Mutating a minibinder against demethylmenaquinone methyltransferase

The target is demethylmenaquinone methyltransferase from Chloroflexota.

Target sequence: MSYLTGKERVQYIRTMFTRIARRYNLLNRLMTFGQDVRWRREAIRHLEIKPQSVVIDLGSGTGDIALEIIRKHPEVLVAAIDFTPEMIYVGKNRPGGDTMNWLITDAQYLPFANESVTSVISGFLLRNVPDIDRILAEHHRVLVMGGRAVSLDTTPPRNNMLRPILEFYLHWVIPFLGKLVAGEGEAYAYLSHSTEGFLSAETLAERFRQAGFTGVKFVRRMLGLVGIHWGEKKHHQITKTPS

Starting minibinder: MVARFEDLPEESKKEFIKSVAKSVARYVRSNKGIDDIDEIVEKYKGLAPRFFPEENWDLFKKALKEELEKR

Predicted complex (target, then binder):
Amino acid sequence: MSYLTGKERVQYIRTMFTRIARRYNLLNRLMTFGQDVRWRREAIRHLEIKPQSVVIDLGSGTGDIALEIIRKHPEVLVAAIDFTPEMIYVGKNRPGGDTMNWLITDAQYLPFANESVTSVISGFLLRNVPDIDRILAEHHRVLVMGGRAVSLDTTPPRNNMLRPILEFYLHWVIPFLGKLVAGEGEAYAYLSHSTEGFLSAETLAERFRQAGFTGVKFVRRMLGLVGIHWGEKKHHQITKTPS
Amino acid sequence: MVARFEDLPEESKKEFIKSVAKSVARYVRSNKGIDDIDEIVEKYKGLAPRFFPEENWDLFKKALKEELEKR
């Protein structure tokens, strides 16, 4: 029987999202053997942050990447961008969450001018977007010349000798952890489906290049289930060739 | 259609501008040897406009002065 008022209903929903966010954070820690923290740090290093850097954390959720940036570079301006107001509410109330600049907006249509930021980073965002090329075009548009974009995301298992081991992990280990942490089939299905349906590391790198990024590189982590991609915005050298 | 900062809800715009001012104030407090608030505001002017248009600068400056006075 529900007797919640508008204020009470809003607070109830926010408490529910707080619990959901904690469950997914715990699941991520278990799935990655705690390595997700190291991968965020590694991804942040590829931004090459300087004191005058202006950083966008796209699809920030509750702000793990943004918090790590501010922890290491407390003078840097960071905007934490998420479309979900409830995630931002949870992130604001974390220790240090008040040190970030939160904004509720759609990553497909960033409310920032051309060439207005030095750095764009996303963690576990791109696998969930309907139009990755649109998102990457917005990355490129808002970056200054010489600015950097970094993505930390899952990659599908490669077709190599490790695939049976990785499929054992996905098939056996993930369901066990899902039972332990969430008790919800949706958490398990979401992780497996998102990972298996996303672009290979090579294909994602090509999408970065197609969006106009140069020097695009990536590394694989967790036996190829995770990839860190980065690229730089540089002016295209215009050359005429006889044809 | 291109999204604009001015199209955001008014409370969201004000909250974001105030949070940016708080971030700049934190940087100012940590930068030893800085004496002149007006010079610091001018130095940071280039960063603040990148997030929001110039017509929001009065609110930003007011919020920054309030944060610096809290010491």

Every structure and every change in binding described here is a computed prediction, not a measurement.

The first step changes S to G at position 19, in the binder's first helix, and predicted binding is reduced. In the starting design, S19 rests against the target's N101 and forms a hydrogen bond with it. Glycine has no side chain to do either job and also tends to loosen a helix. Both effects may matter, though the variant cannot be placed reliably on the target. The starting design remains the incumbent, the best design so far and the one on which the next mutation is made.

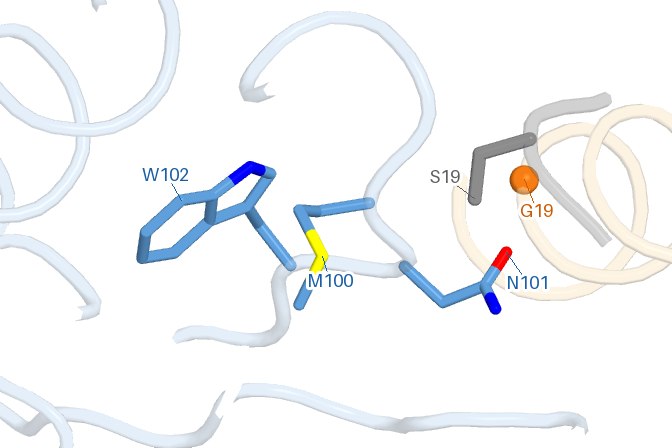
S to G at position 19 near the target's M100, N101 and W102, with the old side chain in gray, the new residue in orange and the target's residues in blue. Each close-up shows one of several predicted models, with close polar atoms joined by dashes; the text goes by what most predictions agree on, which may be fewer bonds.

Changing E to W at position 15, a turn earlier on the same helix, gives a poorer predicted binder. The glutamate forms a salt bridge with the target's K92, which a bulky, neutral tryptophan cannot replace. Where the new ring sits is uncertain, but the lost charge pairing is a plausible cause.

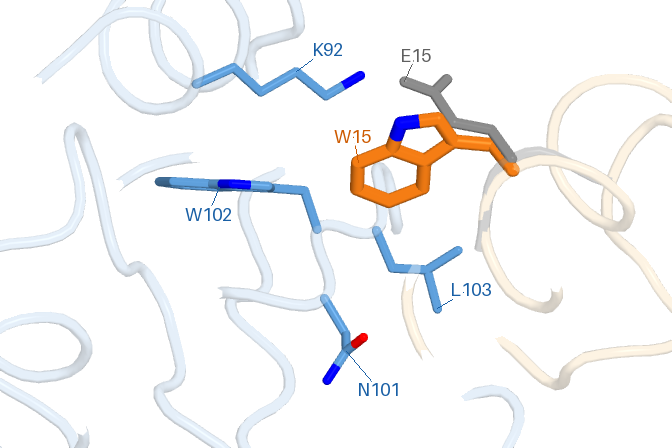
E to W at position 15, overlaid on the earlier pose beside the target's K92, N101, W102 and L103.

Next comes R to T at position 26, and predicted binding is reduced. The binder's R26 reaches from the first helix to lie against the target's T99. Threonine is much shorter and less at home in a helix, so it may fail to span that gap, although there is no dependable model of its contacts.

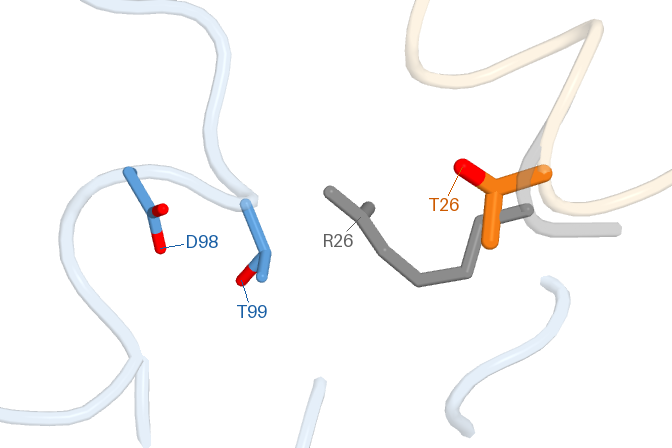
R to T at position 26, with the target's D98 and T99.

With R to H at position 26, the design is also a poorer predicted binder than the incumbent. Its placement is unclear, so the fate of the contact with the target's T99 is unknown. Histidine and threonine both lack arginine's reach and steady positive charge, and either property could be what matters.

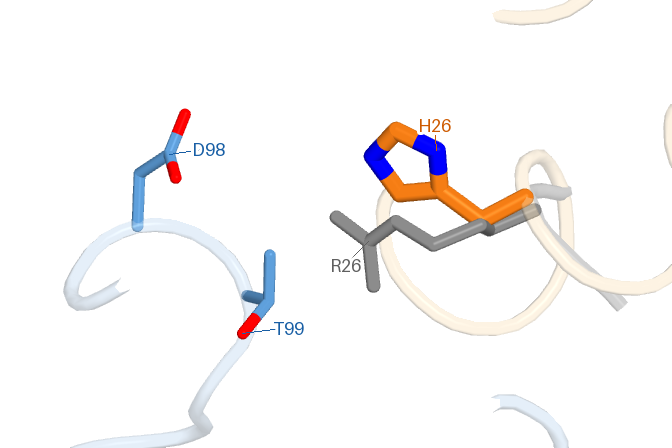
R to H at position 26, overlaid on the earlier pose near the target's D98 and T99.

The following step changes F to Y at position 51, in a binder loop, and reduces predicted binding. F51 sits in a hydrophobic patch formed by the target's V54, L77, A79 and F112. Tyrosine adds a hydroxyl, which needs both room and a hydrogen-bonding partner. The patch may offer neither, though the modelled complex is too uncertain to confirm this.

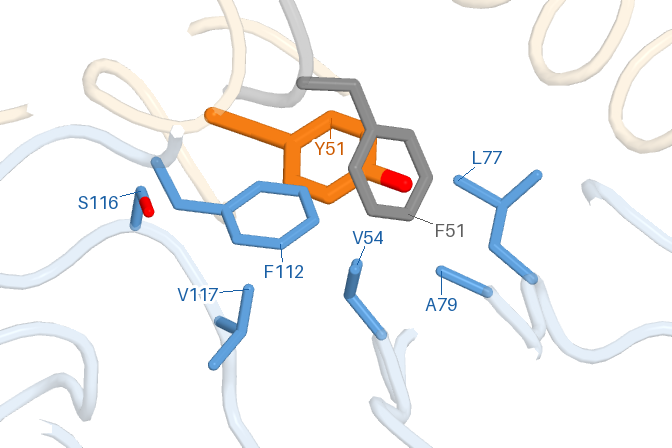
F to Y at position 51, among target residues including V54, L77, A79 and F112.

Back on the first helix, S to N at position 19 makes a poorer predicted binder. Asparagine can form hydrogen bonds, but its amide is larger than the serine hydroxyl and has a different geometry. No trustworthy pose emerges, so a mismatch in the space beside the target's N101 is only an inference.

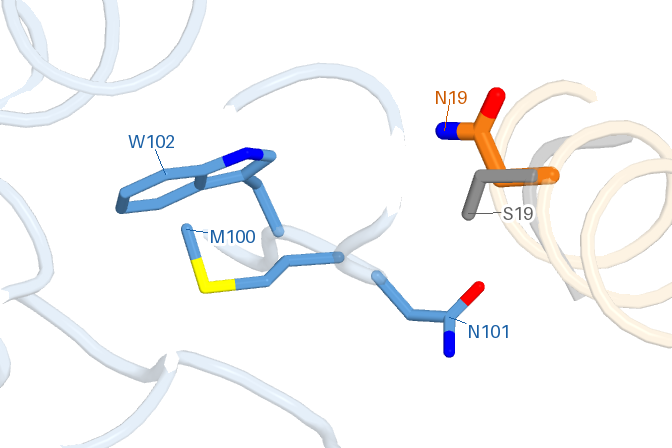
S to N at position 19, overlaid on the earlier pose with the target's M100, N101 and W102.

After a change of F to Q at position 51, predicted binding is reduced. A flexible polar side chain replaces the ring that covers the target's V54, L77, A79 and F112. The variant's position is unresolved, but an amide is probably a poor partner for such a greasy surface.

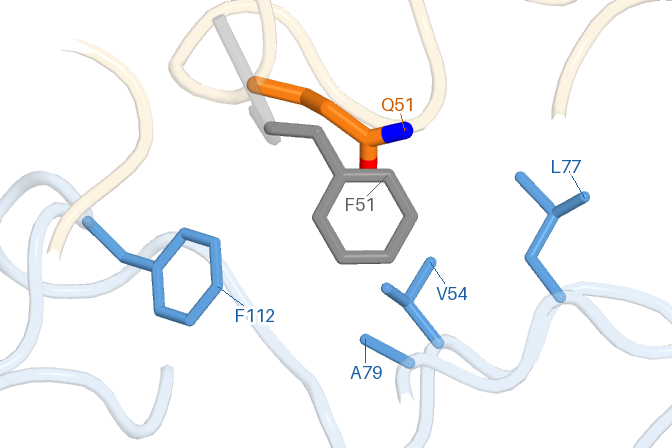
F to Q at position 51, overlaid on the earlier pose against the target's V54, L77, A79 and F112.

In the second helix, L to H at position 47 gives a better predicted binder. The leucine only grazes the target's Q52 and V54, and the histidine makes no consistent contact with the target, so the contacts do not explain the gain. A more polar residue may simply suit this spot at the edge of the interface. The design with H47 becomes the incumbent.

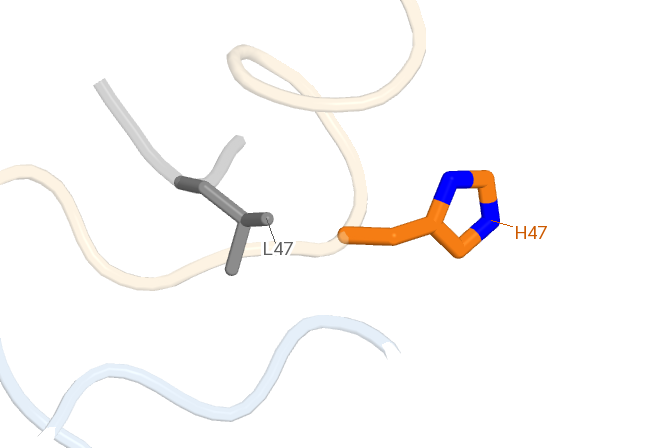
L to H at position 47, with the old binder overlaid on the new pose and no target residue near enough to draw.

On this background, F to Y at position 16 greatly reduces predicted binding. F16 projects from the first helix onto the target's A79, N101, L103 and F112, a mostly nonpolar group. The tyrosine variant has no reliable placement. As at binder position 51, the likely difficulty is fitting a hydroxyl into a site suited to a bare ring.

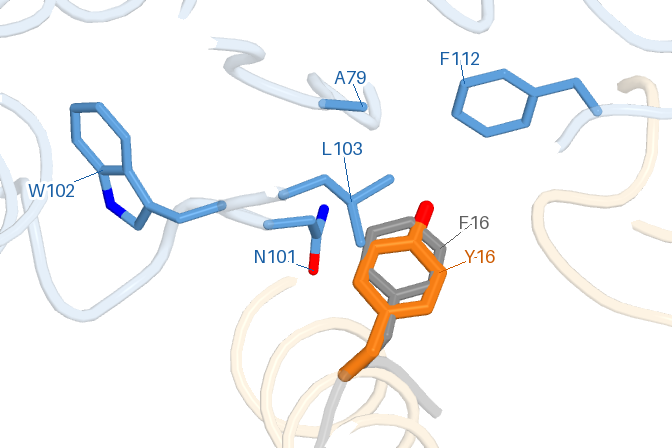
F to Y at position 16, with the target's A79, N101, W102, L103 and F112.

The step from V to W at position 20 yields a much poorer predicted binder. V20 nestles against the target's L77 and N101, and its backbone forms a hydrogen bond with that asparagine. With the helix lying so close, tryptophan is probably too large, although the prediction does not settle on an arrangement that would show a clash.

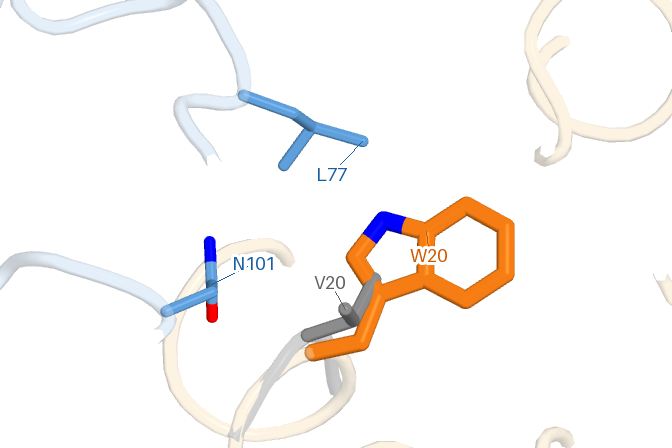
V to W at position 20, overlaid on the earlier pose beside the target's L77 and N101.

When the mutation is F to W at position 51, predicted binding is sharply reduced. In the incumbent, the phenylalanine touches the target's V54, L77, A79, F112 and V117, while the tryptophan's contacts cannot be assigned with confidence. Being aromatic appears not to be enough, since both tyrosine and tryptophan add bulk and a polar group, and both fare worse.

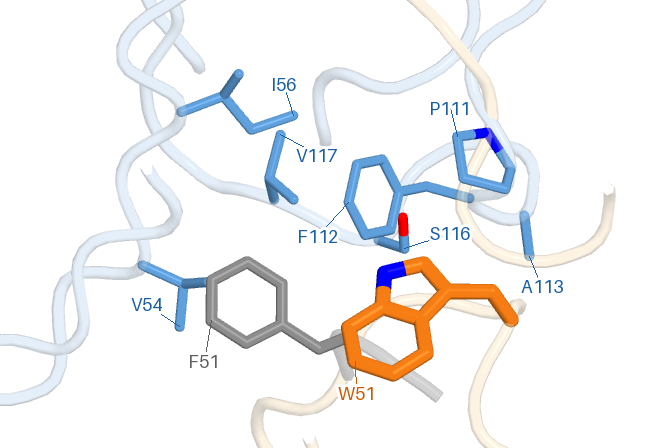
F to W at position 51, overlaid on the earlier pose among target residues including V54, F112 and V117.

Changing S to Q at position 23 greatly improves predicted binding. The serine, on the first helix, forms a hydrogen bond with the target's N101. Glutamine keeps that partner and also bonds to the target's backbone at P74 and V76. Its extra length and its amide, which both donates and accepts hydrogen bonds, seem to let it bridge two target loops.

Other contacts adjust as well. The binder's Y27 now meets the target's P74, its Y44 bonds to the target's backbone at E75, and its A48 touches the target's V54. In exchange, the binder's F16 and F51 lose touch with the target's F112 and A79, respectively. The incumbent now carries both Q23 and H47.

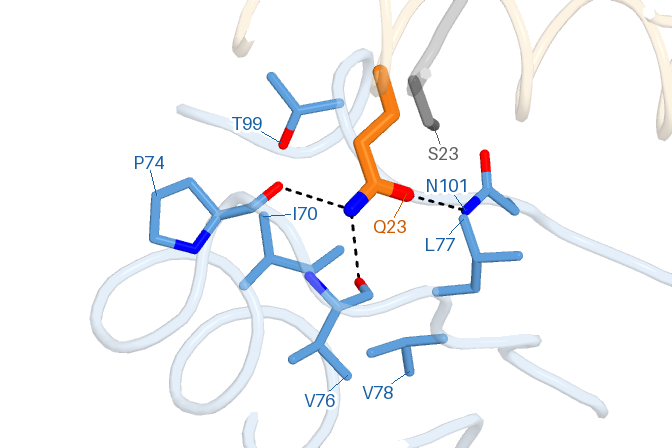
S to Q at position 23, with target residues including P74, V76 and N101.

One helical turn along, Y to K at position 27 produces a much poorer predicted binder. The tyrosine lies against the target's P74 and E75. Lysine stays on E75 and even bonds to its backbone, but it leaves P74, and the binder shifts. The binder's Q23 loses its hydrogen bonds to the target's P74, V76 and N101 and moves to D98 and T99. This suggests that the ring helps hold the helix where the glutamine can form its bridge.

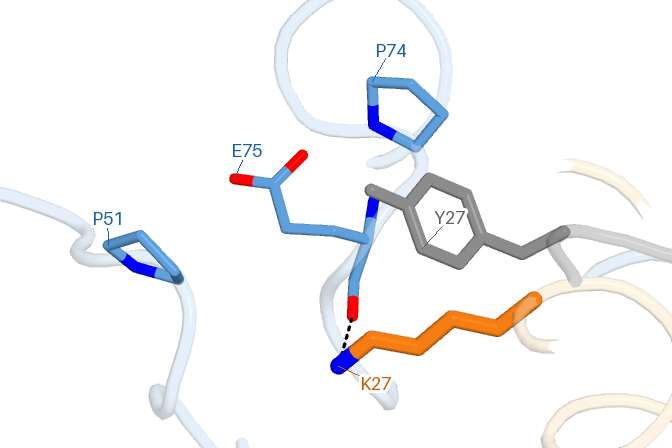
Y to K at position 27, near the target's P51, P74 and E75.

With F to L at position 51, predicted binding is reduced. Leucine keeps the contacts with the target's V54 and F112 but gives up L77 and V117. It has suitable nonpolar chemistry, yet apparently covers too little of the patch. Together with the other replacements here, this points to a need for both the shape and the hydrophobicity of phenylalanine.

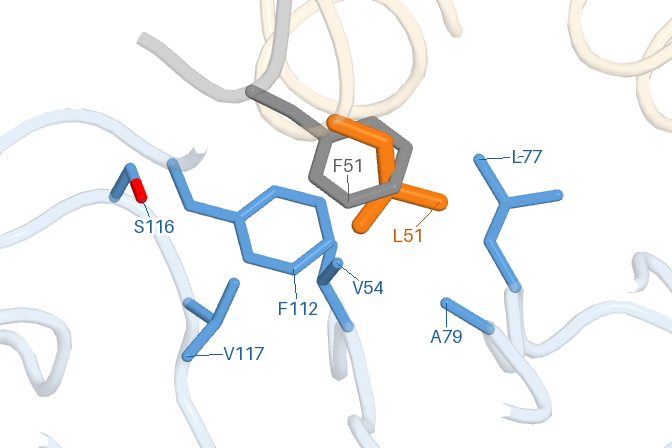
F to L at position 51, with target residues including V54, L77, F112 and V117.

In the loop near the binder's N terminus, A to K at position 3 strongly reduces predicted binding. Alanine touches the target's Y109 and P111, and lysine keeps both while adding a hydrogen bond to T105. Elsewhere, however, the binder's A48 leaves the target's V54, and its R50 loses the target's N114 and S116, while its P49 settles against target residues 116 to 118. That rearrangement may cost more than the new bond returns.

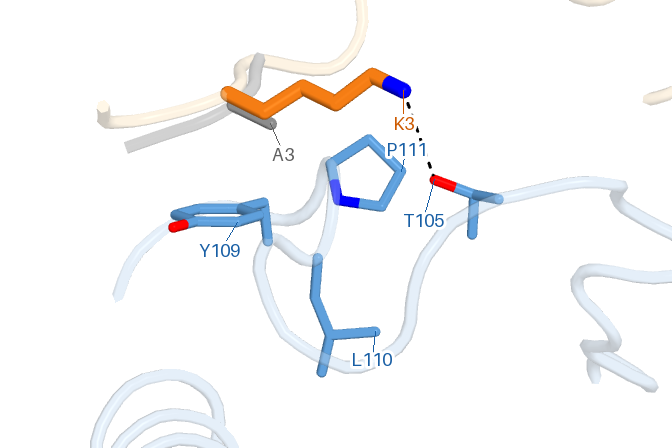
A to K at position 3, with the target's T105, Y109, L110 and P111.

The next step, S to T at position 19, makes a much poorer predicted binder. Threonine preserves the interactions with the target's N101 but loses the hydrogen bond that serine makes to the target's M100 backbone in the incumbent. The second helix gains contacts at the target's P51 and Q52, while the binder's L8 comes away from the target's L103. Even an added methyl group seems enough to disturb how the binder sits.

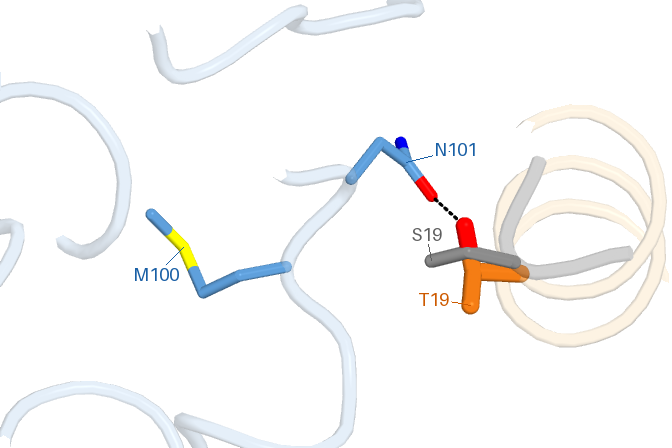
S to T at position 19, beside the target's M100 and N101.

Changing A to H at position 3 leaves predicted binding essentially unchanged. Histidine stays against the target's Y109 but no longer touches P111. The position can evidently take a larger residue, so lysine's problem may lie in its charge or reach. The incumbent keeps its alanine.

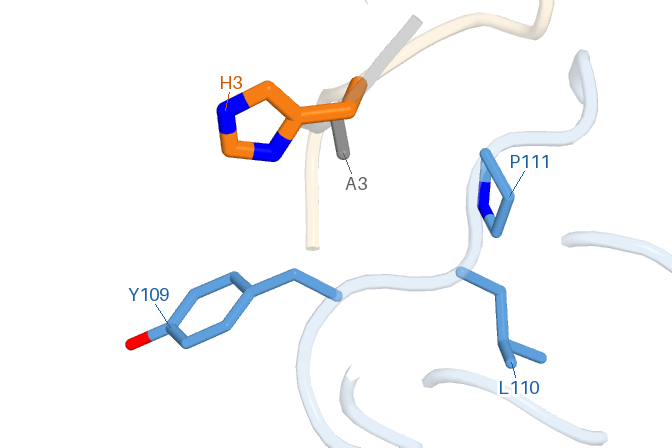
A to H at position 3, with the target's Y109, L110 and P111.

With L to V at position 8, in the loop before the first helix, predicted binding is greatly reduced. Leucine spans the target's L103 and P111, whereas the shorter valine reaches only P111. The binder's F51 regains the target's A79, but its A48 loses the target's V54 and its R50 loses the bond to the target's N114 backbone. Leucine's length probably helps seat the wider interface.

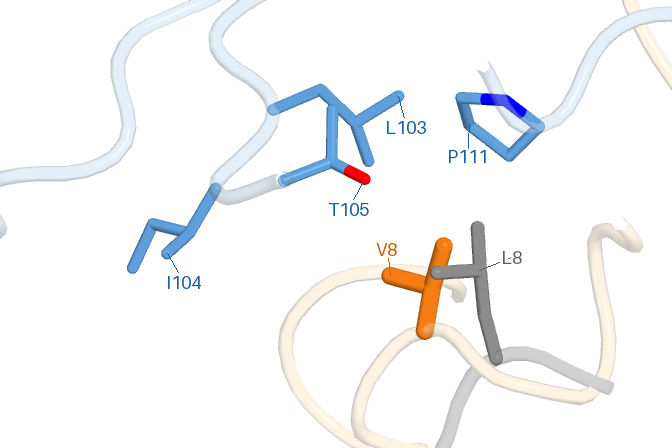
L to V at position 8, with the target's L103, I104, T105 and P111.

The best design overall combines L to H at position 47 with S to Q at position 23. It is a much better predicted binder than the starting design, and its interface is modelled with confidence.

Final sequence: MVARFEDLPEESKKEFIKSVAKQVARYVRSNKGIDDIDEIVEKYKGHAPRFFPEENWDLFKKALKEELEKR

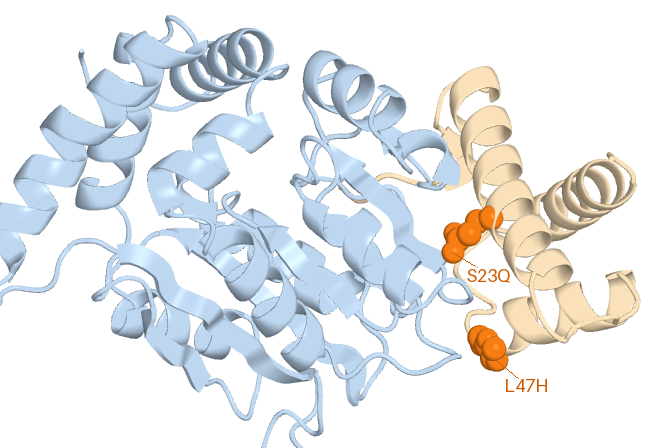
The whole final complex, with the target in pale blue, the binder in pale orange and the mutated side chains, Q23 and H47, as orange spheres.

For this target, the predictions favor a helix fitted closely around N101. On the binder, that means a small serine at position 19, a compact valine at 20, and a glutamine at 23 long enough to link the target's N101 to its backbone at P74 and V76. The binder's Y27 and Y44 lie along that same target loop. Glutamate at binder position 15 and arginine at 26 are preferred over the replacements tried, and histidine is preferred over leucine at 47, where it touches the target's Q52 in the final model.

Around this polar center, the predictions favor nonpolar side chains of matching size: phenylalanine at binder positions 16 and 51, and leucine at 8. They argue against adding polar groups or bulk to either ring, shortening the side chain at 8 or 51, enlarging 19 or 20, using glycine at 19, and placing lysine at 3 or 27. A new hydrogen bond is best judged by what happens to the rest of the interface, since both of those lysines gain one and still give much poorer predicted binders.